The target is 3,4-dihydroxy-2-butanone 4-phosphate synthase from Shewanella frigidimarina, an enzyme of riboflavin biosynthesis. The site consists mostly of loops, and a 94-residue minibinder meets it with helices 1 and 3 and a C-terminal loop. Every verdict on binding here, like every structure, comes from prediction rather than measurement.

Target sequence: MNQLSLLAEFGEPITRVENALAALREGRGVLLLDDEDRENEGDIIYSVEHLTTAQMALMIRECSGIVCLCLTDEHANKLQLPPMVINNNSANQTAFTISIEAKHGVTTGVSAQDRVTTIKTAANRDAKASDLAHPGHVFPLRARAGGVMSRRGHTEGTVDLMQMAGLMPAGVLCELANEDGSMAKTPEIIAFGLKHNMPVLTIEDMVMYRNQYDLKLA

Starting binder: GREERLERMRGVKRYLRAIAHKLVDSENIEDIFEDIYDQAMKRVNPNFVPTPGDEVGESDIVEGLTDDETHDKVFKVFMQKLYATDGNEIELDV

Computed backbone of the complex, before any changes:
């Protein structure tokens, strides 16, 4: 059974996006799948605005452990976050910056509470580069201007979702993993979403939604 | 218990491996990872004895440190060495 068949039970593409926006406004997480011919992964996504320590603990337990903070390019520039990868040979390469840790209010930076403190410190409207130390256990990602219409990545999807939900344009993501360490695929992602009351959607759903959404704004 | 600490350190090793694979585009990434991991562990624990693959041993547990402290110290050395491998000139806080 392919991805489209498994997701049809959760509604049409537009409905799946609308359900995700509603969940984010309520402070719940969502699961975003990218294209099968890209990473073919599902990420748990939470808004920074509503992020809790319990949600971060869930991410640390159930995901790859690489907790990423998706930021607009403008905000990342304000924080003076240089790219982490110098030898990037692909336009589709994820735009990791140097990793971050809050200078104050954390101990080792490893715990769920410390990672939330780091994330909220960095995403704060008034954040300064001097608020952060390097390296840290949070990995900022720069979202490309234009969002999913410019790059079909989880980073762009995260920032797009927050903007369309009317939330601050920053979110956290981490790739859902199976207990044996392998990356979860669509069946496991759907099961996880049902268990944790998280809507499931795809990058393709978001592209279709933005085409309709952007036309309304015109 | 001791087995829980070993499982925690296996998780740390897996985490650092995942970081290396995300950040470095190289066919030699497994060799790069194991070299840097072993060097980072040796820096934190001079008595460290390498184990292959995803395995960890008793010397991955550091006497006198909590697992969070060991994770953080190994992570910081690992990241410093990983940055240097990729040609980064960025100064890291210690």
């Amino acid at each position: 059974m392919n991805q489209l068949s498994l997701l049809a039970e959760f509604g049409e593409p537009i409905t799946r996006v609308e359900n995700a926006l509603a969940a984010l406004r309520e402070g719940r997480g969502v699961l975003l799948l990218d294209d099968e011919d890209r990473e073919n992964e599902g990420d748990i996504i939470y808004s920074v605005e509503h992020l809790t320590t319990a949600q971060m603990a869930l991410m640390i337990r159930e995901c790859s452990g690489i907790v990423c903070l998706c930021l607009t390019d403008e905000h990342a520039n304000k924080l003076q976050l240089p790219p982490m990868v110098i030898n990037n040979n692909s336009a589709n390469q994820t735009a990791f910056t140097i990793s971050i840790e809050a200078k104050h209010g954390v101990t080792t930076g490893v715990s769920a509470q410390d990672r939330v403190t780091t994330i909220k410190t960095a995403a704060n409207r008034d954040a300064k580069a001097s608020d952060l130390a390097h390296p840290g256990h949070v990995f900022p990602l720069r979202a490309r201007a234009g969002g999913v219409m410019s790059r079909r990545g989880h980073t762009e999807g995260t920032v797009d979702l927050m903007q369309m939900a009317g939330l601050m344009p920053a979110g956290v993501l981490c790739e859902l993993a199976n207990e044996d360490g392998s990356m979860a695929k669509t069946p496991e992602i759907i099961a996880f979403g049902l268990k944790h009351n998280m809507p499931v959607l795809t990058i393709e759903d978001m592209v279709m939604y933005r085409n309709q959404y952007d036309l309304k704004l015109a | 218990g001791r087995e829980e600490r070993l499982e925690r350190m296996r998780g740390v090793k897996r985490y650092l491996r995942a970081i290396a694979h995300k950040l470095v585009d190289s066919e030699n990434i497994e060799d790069i990872f194991e070299d840097i991991y072993d060097q980072a562990m040796k820096r934190v624990n001079p008595n460290f004895v390498p184990t292959p693959g995803d395995e960890v041993g008793e010397s991955d547990i550091v006497e006198g440190l909590t697992d969070d402290e060991t994770h953080d110290k190994v992570f910081k050395v690992f990241m410093q060495k990983l940055y240097a491998t990729d040609g980064n000139e960025i100064e890291l806080d210690v």

Initially, helix 1 lies against target I66, F96 and F139, while helix 3 runs past target T108, P135 to H137, and M84. Each variant is compared with the parent sequence, the best design so far. Residues belong to the binder unless marked as the target's.

## Variant 1: A18R and D72S

In helix 1, A18 touches target I66. In helix 3, D72 contacts target T108 and hydrogen-bonds to target H137, but sits near the acidic target E101. Together, A18R and D72S are predicted to be advantageous, and both are carried forward. R18 hydrogen-bonds to the backbone of target S64 and G181, and S72 to that of target T108. The new bonds and relief of charge repulsion could each contribute, but their effects are not separated.

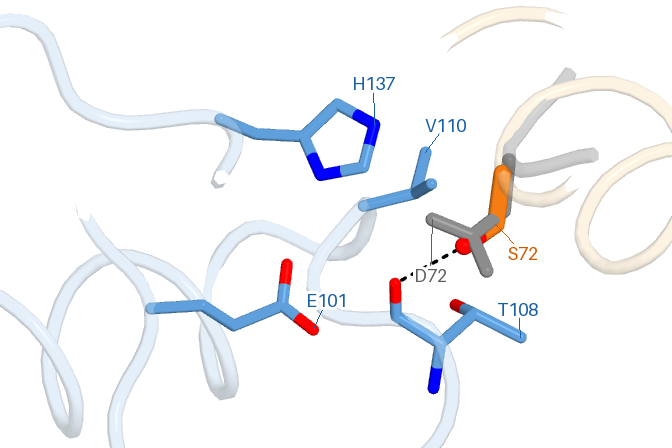
D72S beside target E101, T108, V110 and H137, with the old side chain gray, the new one orange and target residues blue. These views use one predicted model apiece and draw its polar contacts as dashes; the text goes by what most predictions agree on, which may be fewer bonds.

## Variant 2: K76R

K76, in helix 3, forms a salt bridge with target E101 and touches target P135. K76R scores level with the parent sequence and is not kept. Arginine loses the bridge and only grazes target T108 and P135, suggesting that this ion pair contributes little.

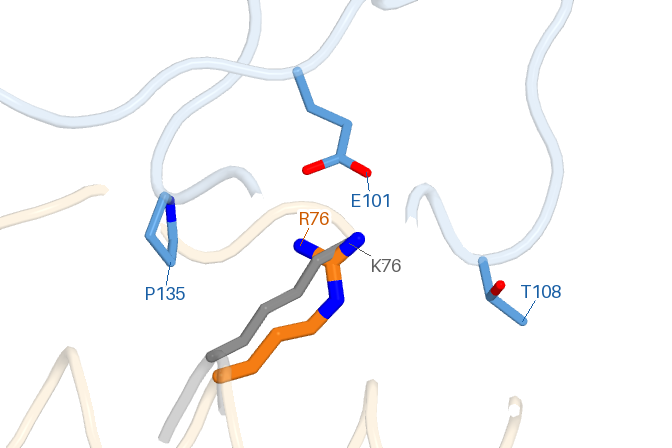
K76R with target E101, T108 and P135.

## Variant 3: D68E

D68 rests against target T108 from helix 3. With D68E, the design scores slightly above the parent sequence and replaces it. The extra methylene apparently lets glutamate hydrogen-bond to target T108 and reach target V110, though the like charge of nearby target D114 may limit the gain.

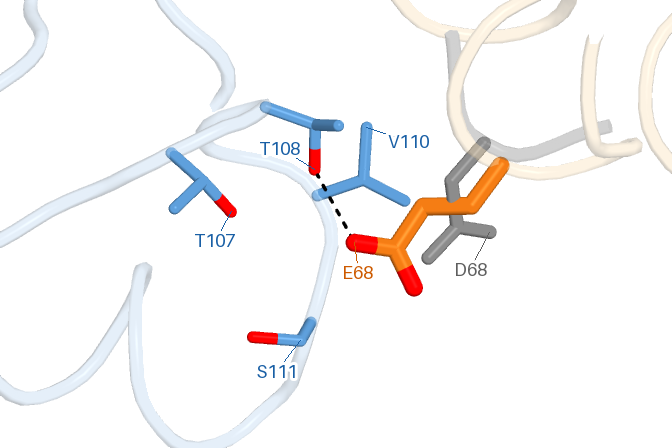
D68E near target T107, T108, V110 and S111.

## Variant 4: D93Q

In the terminal loop, D93 touches target A133 and hydrogen-bonds to the backbone of target H134. D93Q is predicted to be tolerated, without benefit, so the parent sequence stands. The binder shifts, Q93 meets target I86, and Y83 gains a hydrogen bond to target S99. The new contacts may simply offset the lost ones.

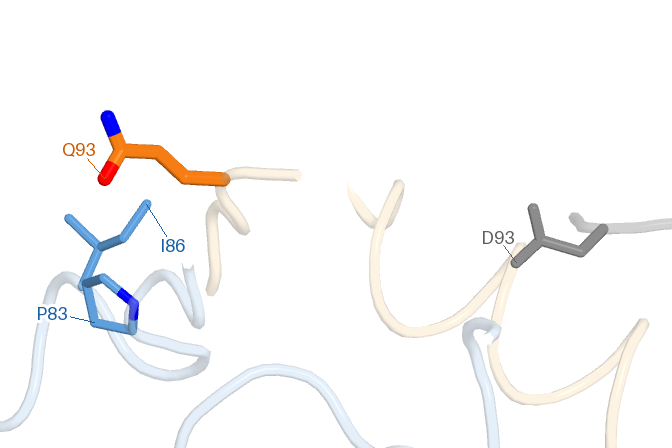
D93Q with target P83 and I86, the parent binder superimposed on the new pose.

## Variant 5: Y15F

Y15, in helix 1, lies over target G65 and I66. Removing its hydroxyl with Y15F makes no appreciable predicted difference, and tyrosine stays. Phenylalanine keeps both contacts, so the ring seems sufficient in this setting.

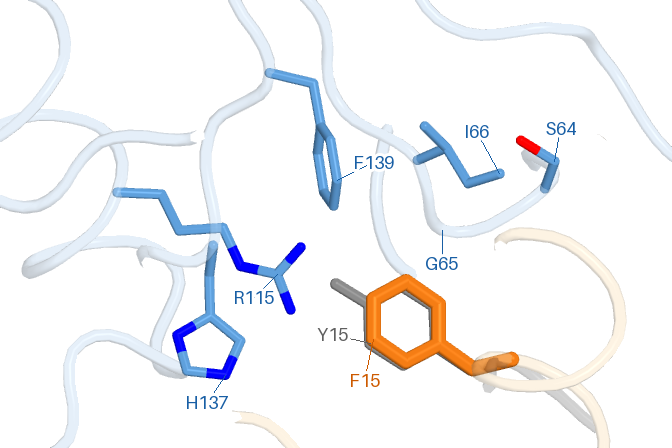
Y15F among target S64, G65, I66 and H137.

## Variant 6: L23M, F75S and D86F

L23 in helix 1 contacts target M84 and F96. In helix 3, F75 nestles against target P135, G136, H137 and F139, and D86 meets target V85 and N87. Combining L23M, F75S and D86F is predicted to be severely damaging. The binder can no longer be placed reliably, so there are no new contacts to interpret. Loss of the F75 ring is a plausible cause, but this variant cannot apportion blame.

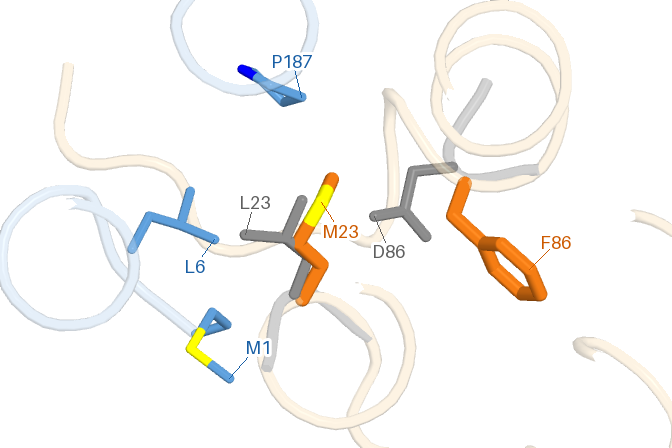
L23M and D86F with target M1, L6 and P187, the parent binder superimposed on the new pose.

## Variant 7: E68N and D93Y

E68 hydrogen-bonds to target T108, and D93 to the backbone of target H134. The variant carrying E68N and D93Y scores far below the parent sequence. Both bonds disappear, the new side chains only brush the target, and the binder moves, separating F75 from target P135. Since D93Q lost the same backbone bond harmlessly, the cause may be tyrosine's bulk, the shorter side chain at 68, or the combination.

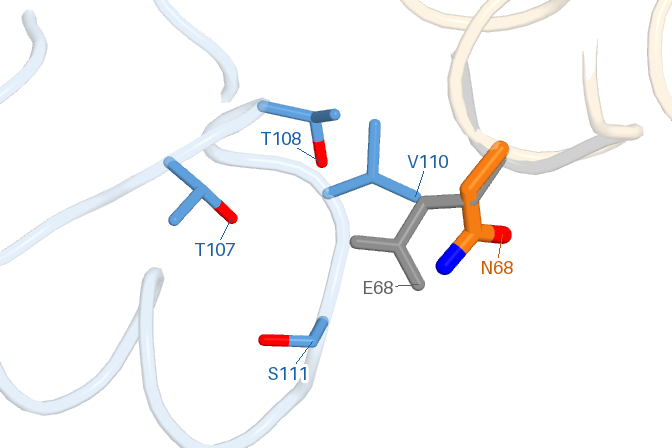
E68N beside target T107, T108, V110 and S111.

## Variant 8: K22M

From helix 1, K22 lies along target I66 and F96 and pairs with target E175. K22M is predicted to be slightly damaging. Methionine preserves the nonpolar contacts but cannot form the salt bridge, which suggests a modest contribution from the charge.

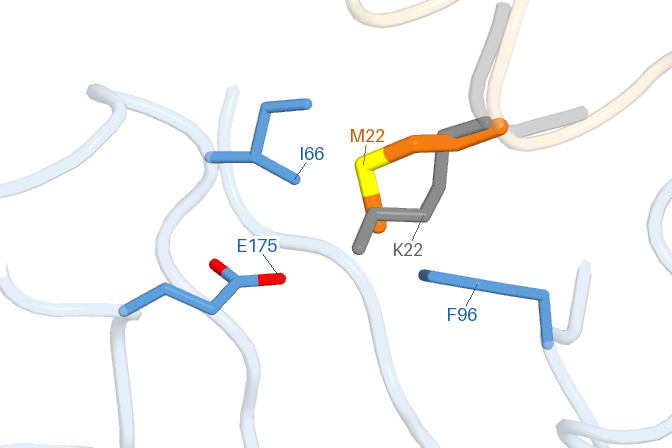
K22M with target I66, F96 and E175.

## Variant 9: R8Y, D86M and L92V

R8 in helix 1 has no consistent target partner, D86 touches target V85 and N87, and L92 in the terminal loop touches target P135. R8Y, D86M and L92V together score slightly above the parent sequence, and all are adopted. M86 settles against target M84, while Y8 still lacks a partner and V92 scarcely reaches target P135. Elsewhere, Y15 and Y83 gain hydrogen bonds to target H137 and S99 respectively, while S72 loses its backbone bond and K76 its salt bridge. The nonpolar methionine contact may help, though no edit is tested alone.

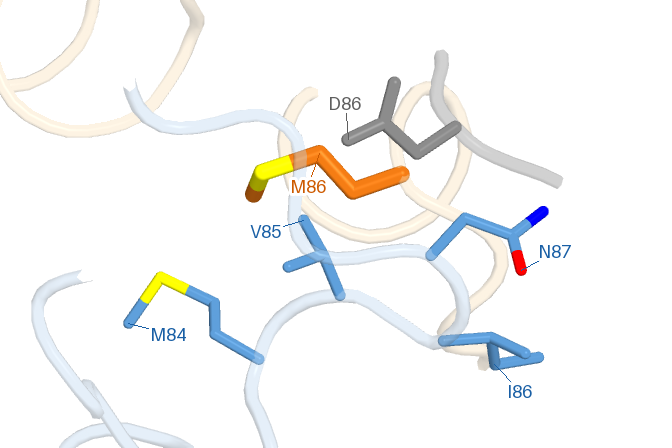
D86M alongside target M84, V85, I86 and N87.

## Variant 10: F75S

F75 covers target P135, G136 and H137. On its own, F75S falls far below the parent sequence, leaving no trustworthy binding arrangement. A small polar side chain presumably cannot replace the ring's broad contact with this loop. This edit could therefore have been enough to account for variant 6.

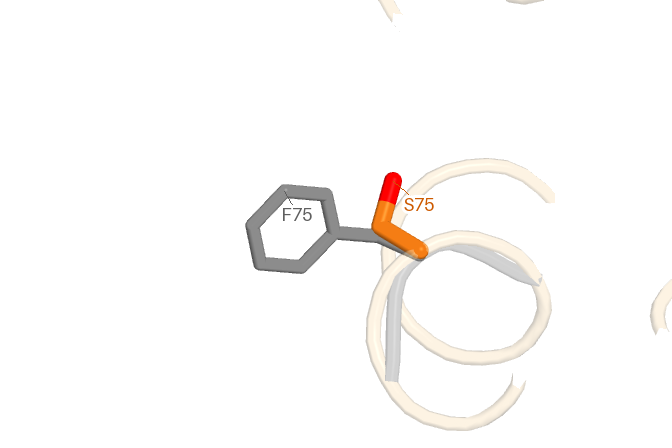
F75S, with the parent binder superimposed on the new pose.

## Variant 11: E68S, F75N and M79V

Along helix 3, E68 now only skims target T108, F75 covers target P135 to H137, and M79 touches target P135. Heavy damage is predicted for E68S, F75N and M79V together, and the binder's placement becomes uncertain. This fits a need for the ring at 75, although the other shortened side chains may add to the loss.

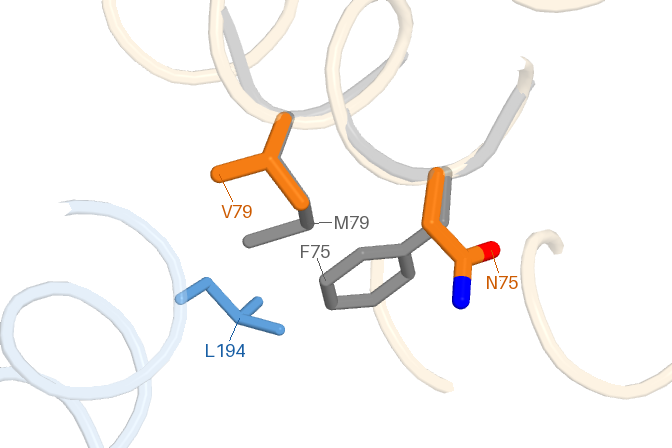
F75N and M79V with target L194, the parent binder superimposed on the new pose.

## Variant 12: K22R and H71E

K22 pairs with target E175, while H71 in helix 3 touches target V110 and H137. K22R with H71E is predicted to be tolerated, scoring about the same, and neither is retained. R22 keeps lysine's contacts, adding a salt bridge to target E39 and a hydrogen bond to target T94. E71 still touches target V110, but both it and Y15 lose interactions with target H137. The edits may cancel, or each may matter little.

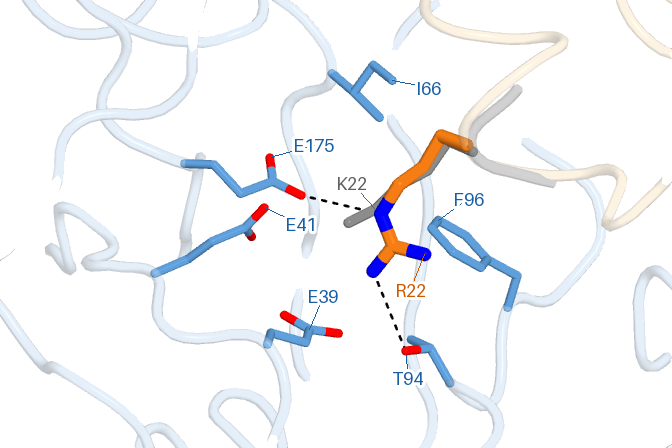
K22R among target E39, I66, T94, F96 and E175.

## Variant 13: F75H

F75H puts a smaller, more polar ring where phenylalanine meets target P135 to H137. It scores plainly below the parent sequence. Histidine hydrogen-bonds to the backbone of target G136 but loses touch with target P135. Nonpolar coverage of this loop appears to be worth more than the added bond.

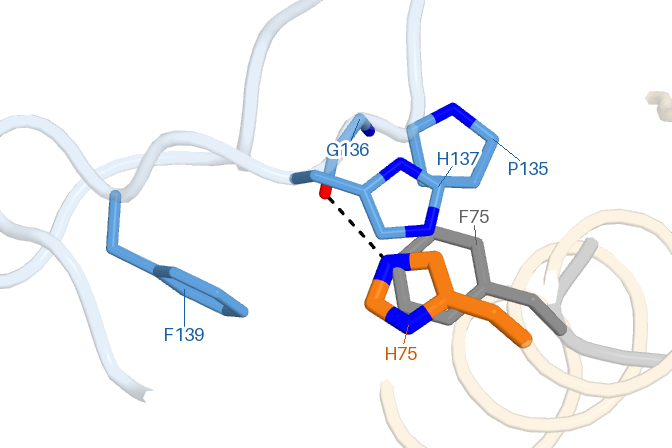
F75H against target P135, G136, H137 and F139.

## Variant 14: L23M

L23 sits against target M84 and F96. L23M alone is predicted to be damaging, even though methionine keeps both contacts and adds target F139. M86 does lose contact with target M84, but the contacts offer no clear explanation.

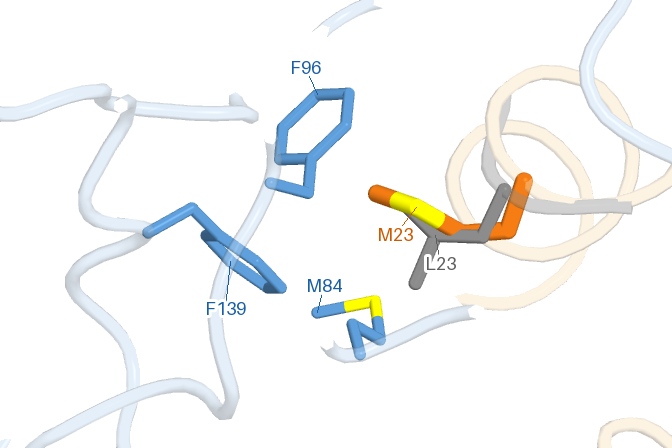
L23M with target M84, F96 and F139.

## Variant 15: N88I

N88, in the terminal loop, makes only glancing contact with target M84 and V85. N88I is predicted to be advantageous and enters the parent sequence. Isoleucine fits against target M84 with no contact changes elsewhere, so the gain probably comes from extending the hydrophobic cluster that L23, Y83 and M86 form there.

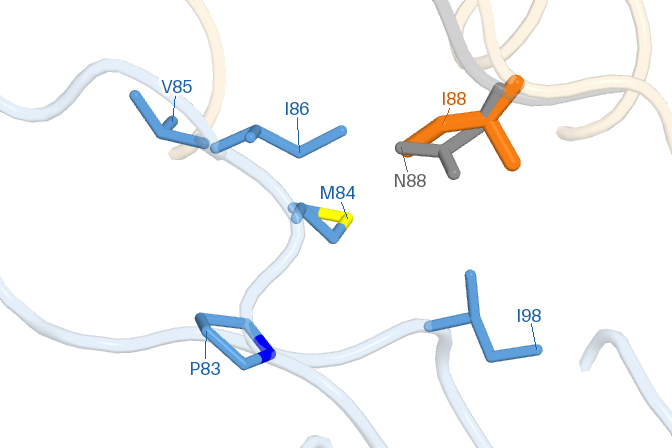
N88I near target M84, V85, I86 and I98.

## Variant 16: Y15T and F75Y

Y15 touches target G65 and hydrogen-bonds to target H137, at the end of the stretch covered by F75. With Y15T and F75Y, the design scores far below the parent sequence and has no dependable pose. Threonine removes an aromatic ring, while tyrosine may force a hydroxyl into a snug contact. Either or both could be responsible.

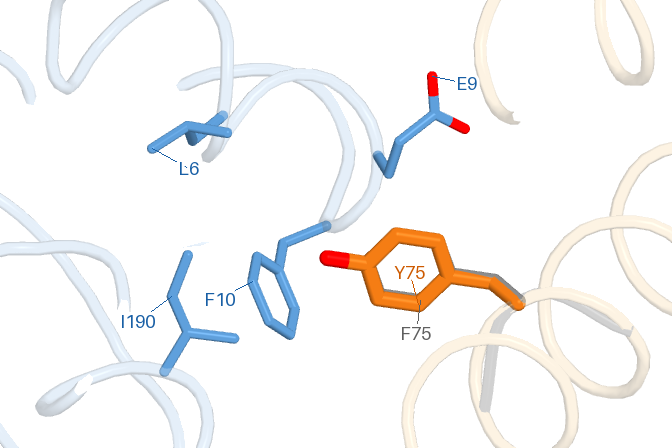
F75Y with target L6, E9, F10 and I190, the parent binder superimposed on the new pose.

## The best design and what the predictions favor

Variant 15 is the best overall, carrying R8Y, A18R, D68E, D72S, D86M, N88I and L92V. It scores far above the start, and its interface is predicted with confidence.

Final binder: GREERLEYMRGVKRYLRRIAHKLVDSENIEDIFEDIYDQAMKRVNPNFVPTPGDEVGESDIVEGLTDEETHSKVFKVFMQKLYATMGIEIEVDV

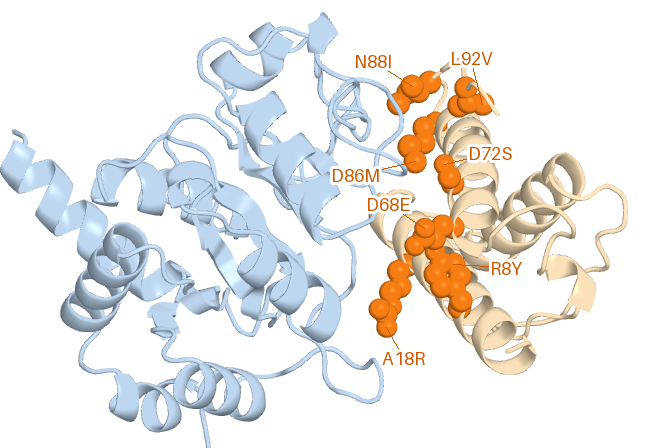
The final complex, with the target pale blue, the binder pale orange and side chains that differ from the start as orange spheres.

The predictions most clearly favor phenylalanine at 75, lying against target P135 to H137 with M79 alongside. They also favor nonpolar side chains around target M84, particularly leucine at 23 and isoleucine at 88, accompanied by Y83 and M86. On helix 1, I19 covers target I66 and F139, either tyrosine or phenylalanine appears to serve at 15, and a long, positive side chain at 22 is mildly preferred near target E175. Arginine at 18 and serine at 72 are favored as a pair, and glutamate has a slight edge over aspartate at 68.

The main things to avoid are small or polar replacements for F75, methionine at 23, and the pairings of Y15T with F75Y and E68N with D93Y. Extra hydrogen bonds or salt bridges do not reliably improve predicted binding, so they are best sought with the hydrophobic contacts left intact.